# Substitutions in a minibinder against a Variovorax 2'-5' RNA ligase family protein

The target was a 2'-5' RNA ligase family protein from Variovorax.

Target sequence: MTSLFFALHPDAAAAAQAAELAQRLRAAHGLASLATDPRRLHVTLHHLGAWPELPAGIAIGALQAAASLQGAAFEIRFDGVASFRSRARKHPLVLLGRAPMPALQGFRRDLGAALRLQGLAAEAGEFTPHMTLLRDERLLPEQSVDPIAWMARKFVLLQSLVGERRYVALGHWPLQG

Starting binder sequence: SESRIKAAASFFVEYLKENGDKEQMESFAKALKELIKKSPNNPGIKKLAEYVLKELEKILKKQ

Predicted complex (target, then binder):
């Protein structure tokens, strides 16, 4: 079983800050669950689906959609944490932004349009940028945190394999700054 | 542009080279041949699929 998604990675400083924050929240709230491996930290832009094996048409279409885009680098800025209520037993505890990020929203919209032009599924609904720090049975209320920010200078196409801990990059593309 | 298409495909080809077994690569190559024959009106998809297929065939012949 495999899935594909487009994402942004935090830079090294932001990843370290997110990992440190996750450990502080675990300690402060007695959370039993482990923090996300910093190497898996990301902001999802679009999920493309899941299949028993990687479909050739979808992989090629995704690569073409990404290659057709050009865009400027933009800031990602997260200054809140909250739990997203899930139907699963464990709920994502996420970094999120309390102020709008219109450049990120615009880029995500443009990527979605490029994907749809290739005949691929791309959700056009509401997009709440976030980065999951951990998943836990406890729900935390929204709270402010010291900002974690970085410049998004590339976007990536990632493959997730069931049973694998790492994501596999299938491609990456620069954002010009 | 053609250079951006080749860059995207090269990363993906390297993934298949490092992680695909022969049977998976042969199955993917077969699917690419079908995609090329039934390709929609997008010439970029066809060119990209042809590039990836060519690289997979080189890998498979070295096996």
């Amino acid at each position: 079983m495999t899935s594909l998604f487009f994402a942004l990675h935090p830079d090294a400083a932001a990843a370290a800050q997110a990992a440190e924050l996750a450990q502080r929240l675990r300690a402060a709230h007695g959370l039993a669950s482990l923090a996300t491996d910093p190497r898996r930290l990301h902001v999802t832009l679009h999920h493309l689906g899941a299949w028993p094996e990687l479909p050739a048409g979808i992989a090629i279409g995704a690569l073409q959609a990404a290659a057709s885009l050009q865009g400027a680098a933009f800031e990602i800025r997260f200054d809140g944490v909250a739990s997203f209520r899930s139907r699963a037993r464990k709920h994502p505890l996420v970094l999120l932004g309390r102020a709008p990020m219109p450049a990120l929203q615009g880029f995500r919209r443009d990527l979605g349009a490029a994907l749809r032009l290739q005949g691929l599924a791309a959700e056009a609904g509401e997009f709440t940028p976030h980065m999951t720090l951990l998943r836990d049975e406890r729900l935390l209320p929204e709270q402010s945190v010291d900002p974690i920010a970085w410049m998004a200078r590339k976007f990536v196409l990632l493959q997730s394999l069931v049973g694998e801990r790492r994501y596999v990059a299938l491609g990456h593309w620069p954002l010009q700054g | 542009s053609e250079s951006r298409i080749k860059a995207a495909a090269s990363f993906f080809v390297e993934y298949l080279k490092e992680n695909g077994d022969k049977e998976q690569m042969e199955s993917f190559a077969k699917a690419l041949k079908e995609l090329i024959k039934k390709s929609p009106n997008n010439p970029g998809i066809k060119k990209l699929a042809e590039y990836v297929l060519k690289e997979l065939e080189k890998i498979l012949k070295k096996q």

All structures and binding effects described here were computed, not measured.

## Ala8Met

In the Ala8Met variant, the predicted interaction with the target was preserved. In the binder's first helix, alanine had touched the target's Trp173, and methionine also reached Leu63 and Ala67. However, binder Arg4 lost its hydrogen bonds to the backbone of target Ala67 and Leu69, perhaps cancelling the gain. The substitution was not kept.

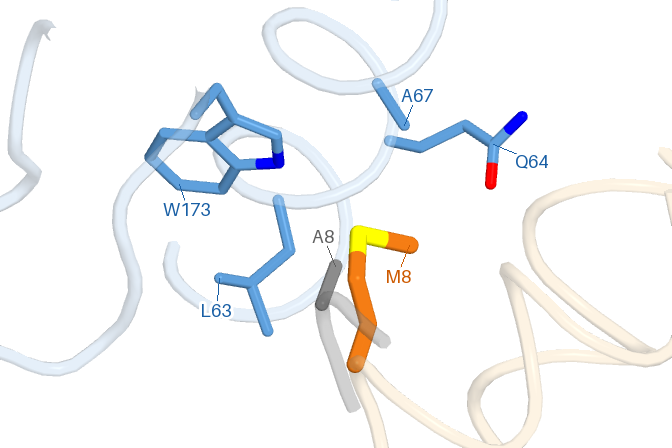
Ala8Met near target Leu63, Gln64, Ala67 and Trp173, with the old side chain gray, the new one orange and target residues blue. The close-ups each come from a single predicted structure, whose polar contacts are dashed; the description keeps to bonds found in a majority of the models.

## Ser27Arg

With Ser27Arg, predicted binding went up. Serine, in the second helix, had only grazed the target's Glu53, whereas the long, positively charged arginine formed a salt bridge with it, the likely source of the gain. Binder Ile45 also picked up target Ile60. This variant became the parent sequence.

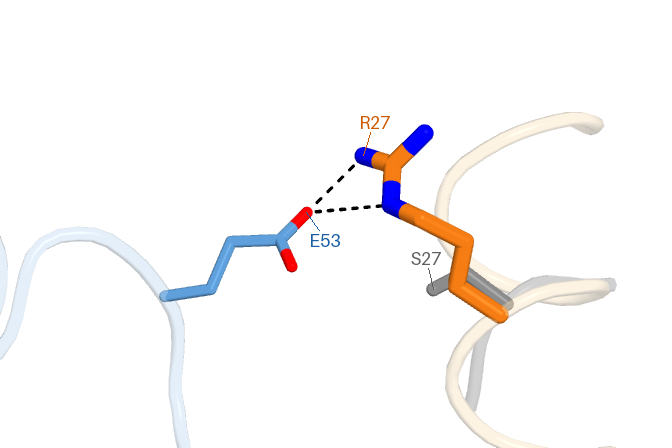
Ser27Arg beside target Glu53.

## Phe28Trp

The sequence containing Phe28Trp was predicted to bind more loosely than the parent sequence. Tryptophan retained this second-helix position's contacts with target Leu54 and Ala56 and added Ala59. Yet binder Phe12 lost Leu54, and Arg4 lost its hydrogen bond to target Leu69, suggesting that the larger ring disturbed the fit elsewhere. Phenylalanine stayed.

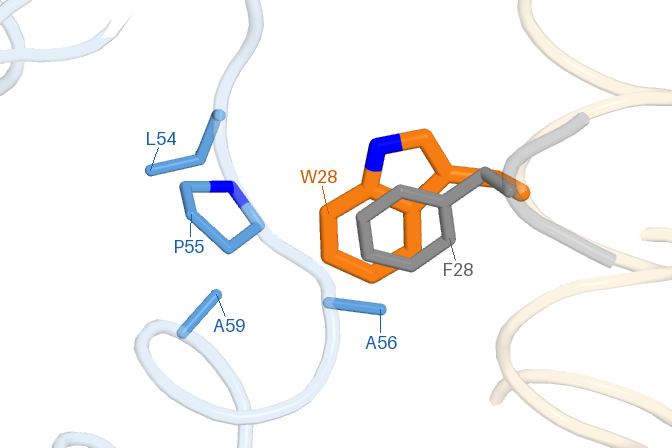
Phe28Trp with target Leu54, Pro55, Ala56 and Ala59.

## Gly44Tyr

Gly44Tyr would probably compromise binding, the calculations indicated. Glycine, in the third helix, had scarcely met the target's Gln64, while tyrosine lay against it. That added contact did not explain the decline, and the substitution was dropped.

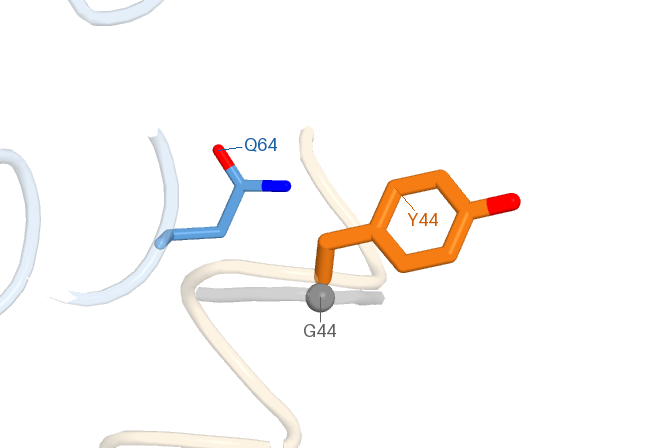
Gly44Tyr beside target Gln64.

## Val52Tyr

Val52Tyr gave a binder predicted to be far looser than the parent sequence. Valine, in the third helix, had rested against target Ile60; with tyrosine, the binder could not be placed reliably. A large aromatic ring may not have fitted where a compact side chain sat, and valine was retained.

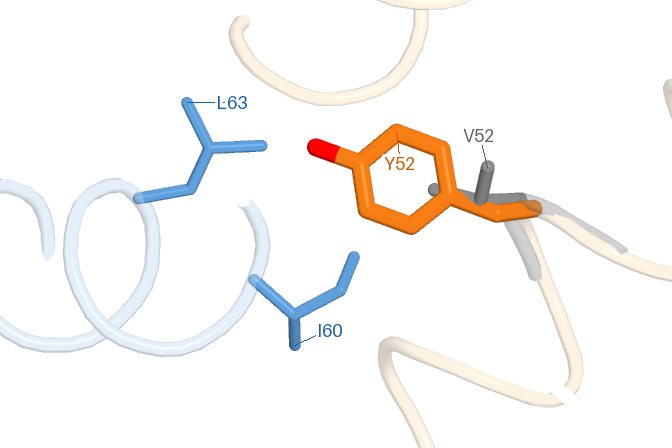
Val52Tyr, laid onto the earlier design's pose, near target Ile60 and Leu63.

## Leu35Ser

Here Leu35Ser sharply lowered predicted binding. Leucine, in the second helix, had covered target Gly57 and Ile60, and the serine variant yielded no dependable model of the complex. Glycine leaves an exposed patch of helix that a nonpolar partner can fill, which small, polar serine presumably could not do. Leucine stayed.

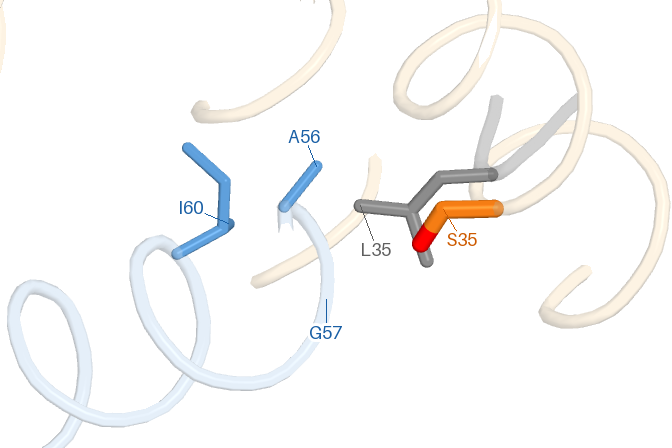
Leu35Ser with target Ala56, Gly57 and Ile60.

## Leu48Phe

In the Leu48Phe variant, the modelled interaction was greatly weakened. Leucine, in the third helix, had fitted against target Ile60, Leu63 and Gln64; phenylalanine lost Ile60, and the binder shifted. Binder Ile45 let go of Ile60 and Gln64, and Val52 of Ile60. The rigid ring seemed to pry this helix from its seat, and it was rejected.

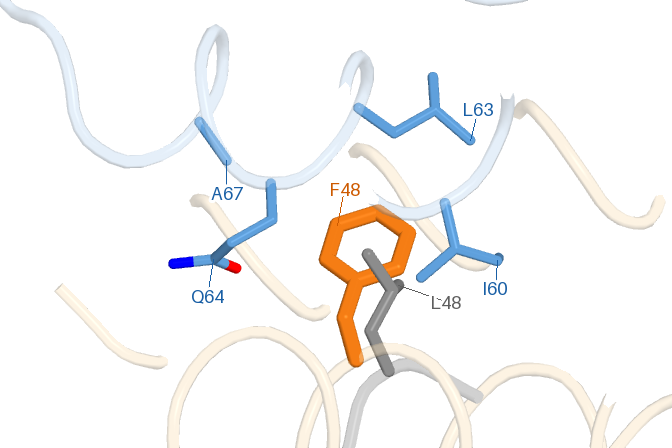
Leu48Phe among target Ile60, Leu63, Gln64 and Ala67.

## Ala8Thr

With Ala8Thr, predicted binding went up substantially. Threonine kept alanine's contact with target Trp173, added a hydrogen bond to it and reached Leu63. Binder Arg4 held its backbone hydrogen bonds and settled against target Ala67, while Tyr15 gained target Leu54 and Val52 lost target Ile60.

Methionine had also reached Leu63 without a net benefit, so threonine's advantage plausibly lay in its hydroxyl group and compact shape. This variant, carrying Ser27Arg + Ala8Thr, became the parent sequence.

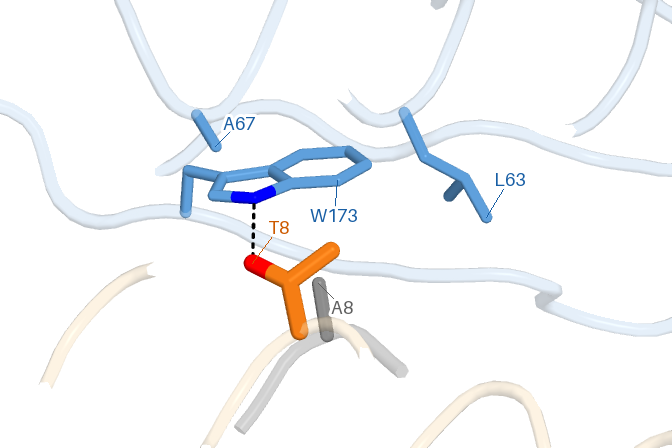
Ala8Thr with target Leu63, Ala67 and Trp173.

## Phe12Val

The sequence containing Phe12Val was predicted to bind much more loosely. From the first helix, phenylalanine had spanned target Leu54, Ala59, Leu63 and Leu170, whereas valine reached only Leu63. Binder Arg4 also lost its hold on target Ala67 and Leu69. Valine was probably too short to fill this hydrophobic patch, and it was discarded.

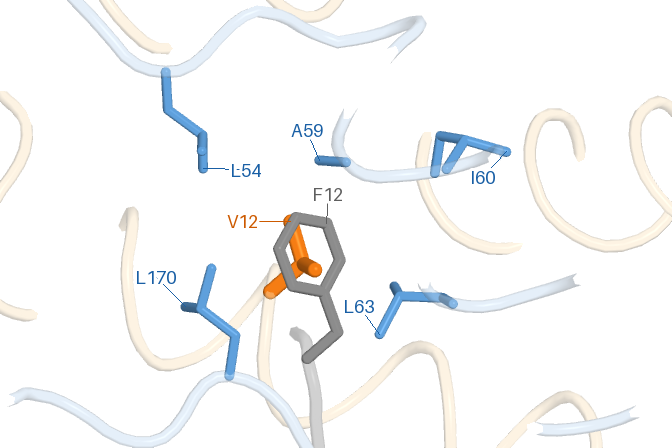
Phe12Val among target Leu54, Ala59, Ile60, Leu63 and Leu170.

## Phe28Met

Phe28Met would probably leave binding untouched, according to the model. In this parent sequence, Phe28 contacted only target Ala56, and methionine did the same. A flexible nonpolar chain apparently served as well as the ring, but the change was not adopted.

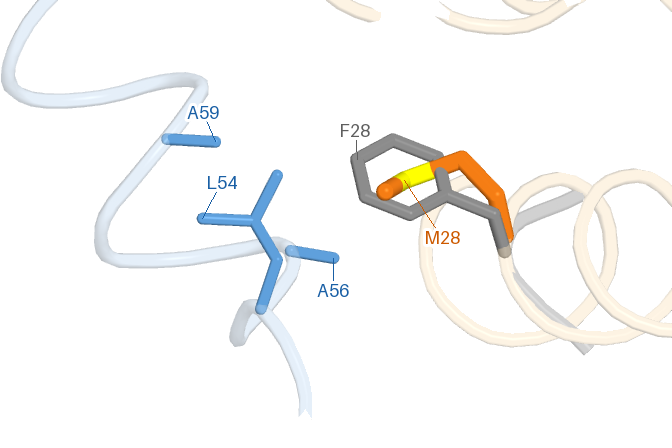
Phe28Met near target Leu54, Ala56 and Ala59.

## Ser3Ala

Ser3Ala gave a binder predicted to be on par with the parent sequence. Neither residue at this position near the start of the first helix made lasting contact with the target, so removing the hydroxyl presumably cost the interface nothing. Serine remained.

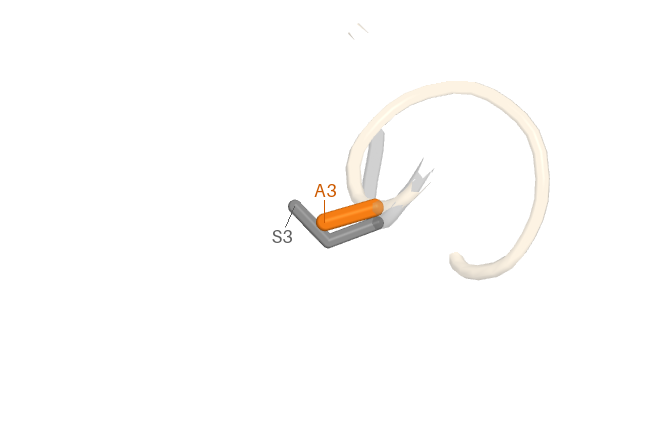
Ser3Ala, with no target residue close enough to draw.

## Phe28His

Here Phe28His lowered predicted binding. Histidine still touched target Ala56, but binder Phe12 traded target Leu54 for Ile60, and binder Asn42 and Ile45 lost their hydrogen bond and packing, respectively, with target Gln118. A polar ring may have suited these nonpolar surroundings less well than phenylalanine or methionine. It was not kept.

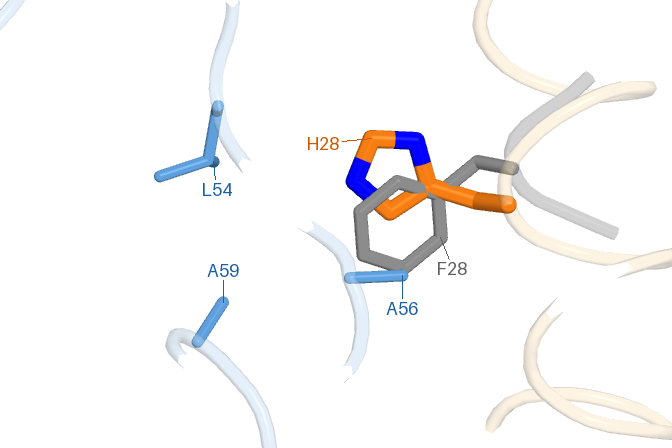
Phe28His near target Leu54, Ala56 and Ala59.

## Glu2Asp

In the Glu2Asp variant, the computed interaction was preserved. The substitution shortened an acidic side chain at the start of the first helix without changing its charge, and neither version steadily engaged the target. The parent sequence was unchanged.

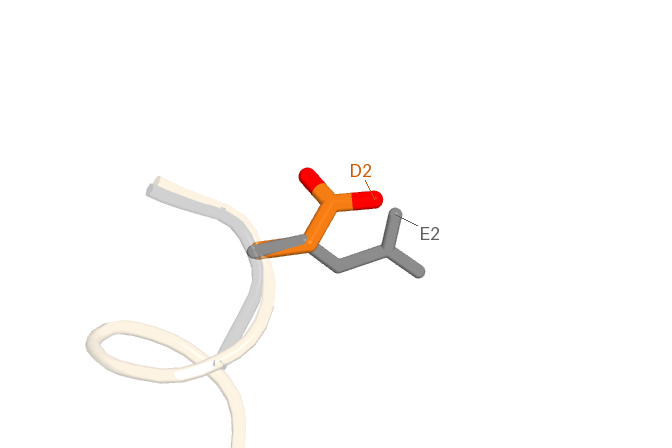
Glu2Asp, with no target residue near enough to show.

## Lys6Arg

With Lys6Arg, predicted binding stayed put. Both side chains were positively charged, and neither found a consistent partner on the target from this first-helix position, in contrast to Arg27 beside target Glu53. Lysine was left in place.

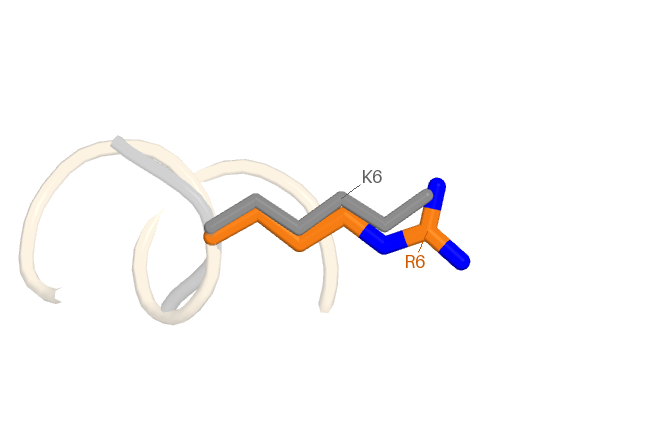
Lys6Arg, with no target residue within drawing range.

## Tyr15Phe

The sequence containing Tyr15Phe was predicted to bind about as tightly as the parent sequence. Phenylalanine, in the first helix, still lay against target Gln159, Val168 and Leu170, but lacked tyrosine's hydrogen bond to Gln159 and its contact with Leu54. The ring therefore seemed to matter more than the hydroxyl. Tyrosine was retained.

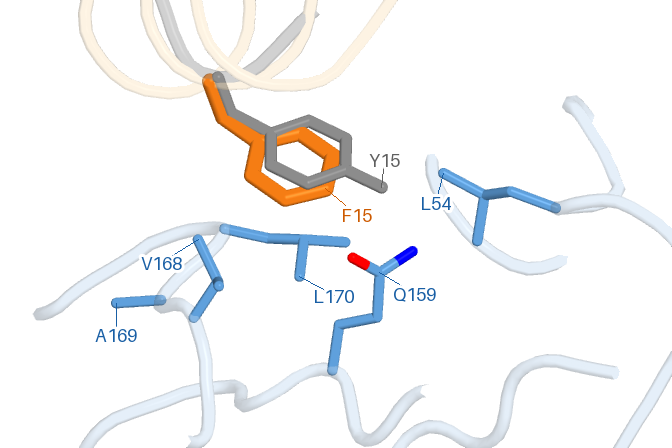
Tyr15Phe with target Leu54, Gln159, Val168, Ala169 and Leu170.

## Thr8Trp

Thr8Trp would probably compromise binding severely, the calculations suggested. Threonine had nestled against target Leu63 and Trp173, hydrogen-bonding to the latter; with tryptophan, no trustworthy binding arrangement emerged. A site that accepted alanine, threonine and flexible methionine likely lacked room for a rigid double ring. Threonine stayed.

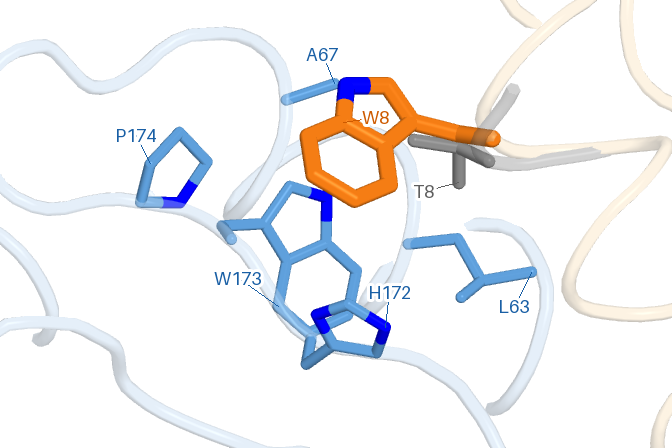
Thr8Trp with target Leu63, Ala67, His172, Trp173 and Pro174.

## Leu32Gln

Leu32Gln gave a binder predicted to be far looser than the parent sequence. Like leucine, glutamine touched target Ile60 from the second helix. However, binder Phe12 exchanged target Leu54 and Ala59 for Ile60, and Ile45 lost target Gln118. A polar amide against a hydrophobic surface may have unsettled the surrounding packing, and the substitution was rejected.

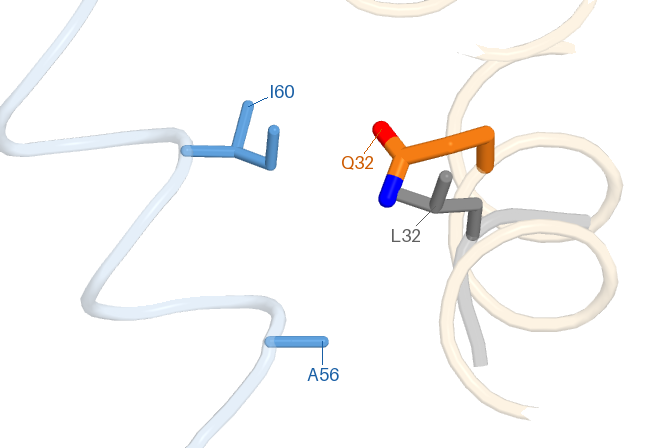
Leu32Gln beside target Ala56 and Ile60.

## Phe28Val

Here Phe28Val kept predicted binding steady. Valine maintained the contact with target Ala56, and binder Phe12 gained target Ile60. Taken with the methionine, histidine and tryptophan trials, this suggested that position 28 suited a nonpolar side chain no larger than phenylalanine. The substitution was not carried forward.

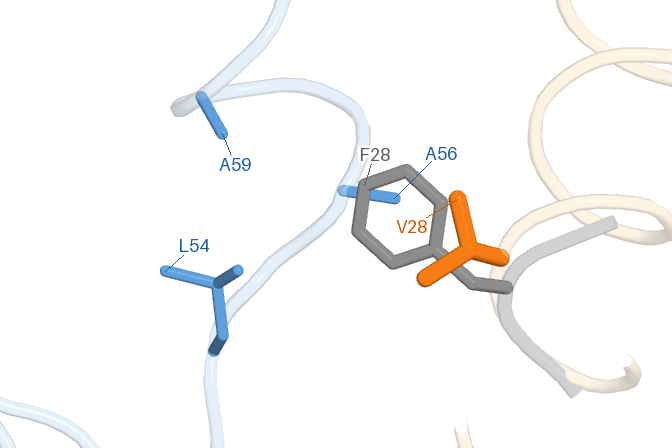
Phe28Val near target Leu54, Ala56 and Ala59.

## The final design

The best design carried Ala8Thr + Ser27Arg. It was predicted to bind far better than the starting sequence, with a confidently modelled interface.

Final binder sequence: SESRIKATASFFVEYLKENGDKEQMERFAKALKELIKKSPNNPGIKKLAEYVLKELEKILKKQ

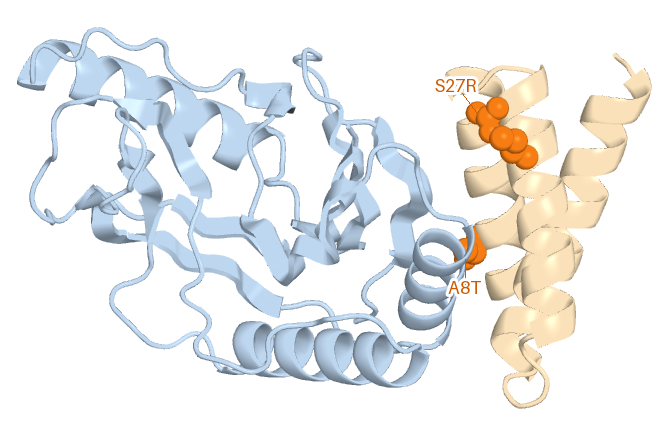
The whole final complex, with the target pale blue, the binder pale orange and the side chains that differ from the start as orange spheres.

## What this target wants from a binder

The predictions favored a closely fitted hydrophobic center: a large aromatic residue at binder position 12 spanning target Leu54, Ala59, Leu63 and Leu170, and leucines at 32, 35 and 48 around target Ile60. Position 15 accepted either tyrosine or phenylalanine against the target's strands, while 28 accepted phenylalanine, methionine or valine against target Ala56.

The predicted gains came from well-placed polar groups: compact Thr8 hydrogen-bonding to target Trp173, and Arg27 pairing with target Glu53. Other contacts came from binder residues that were never varied: Arg4 with the backbone of target Ala67 and Leu69, Phe11 along target Ala169 to His172, Asn42 with target Gln118, and Ile45 with target Ile60, Gln64 and Gln118.

The predictions disfavored tryptophan at binder positions 8 and 28, aromatic rings at 44, 48 and 52, polar replacements at 28, 32 and 35, and shrinking 12 to valine. Conservative changes at 2, 3 and 6 made little difference. Added contacts alone were a poor guide, since larger side chains sometimes touched more of the target without improving predicted binding.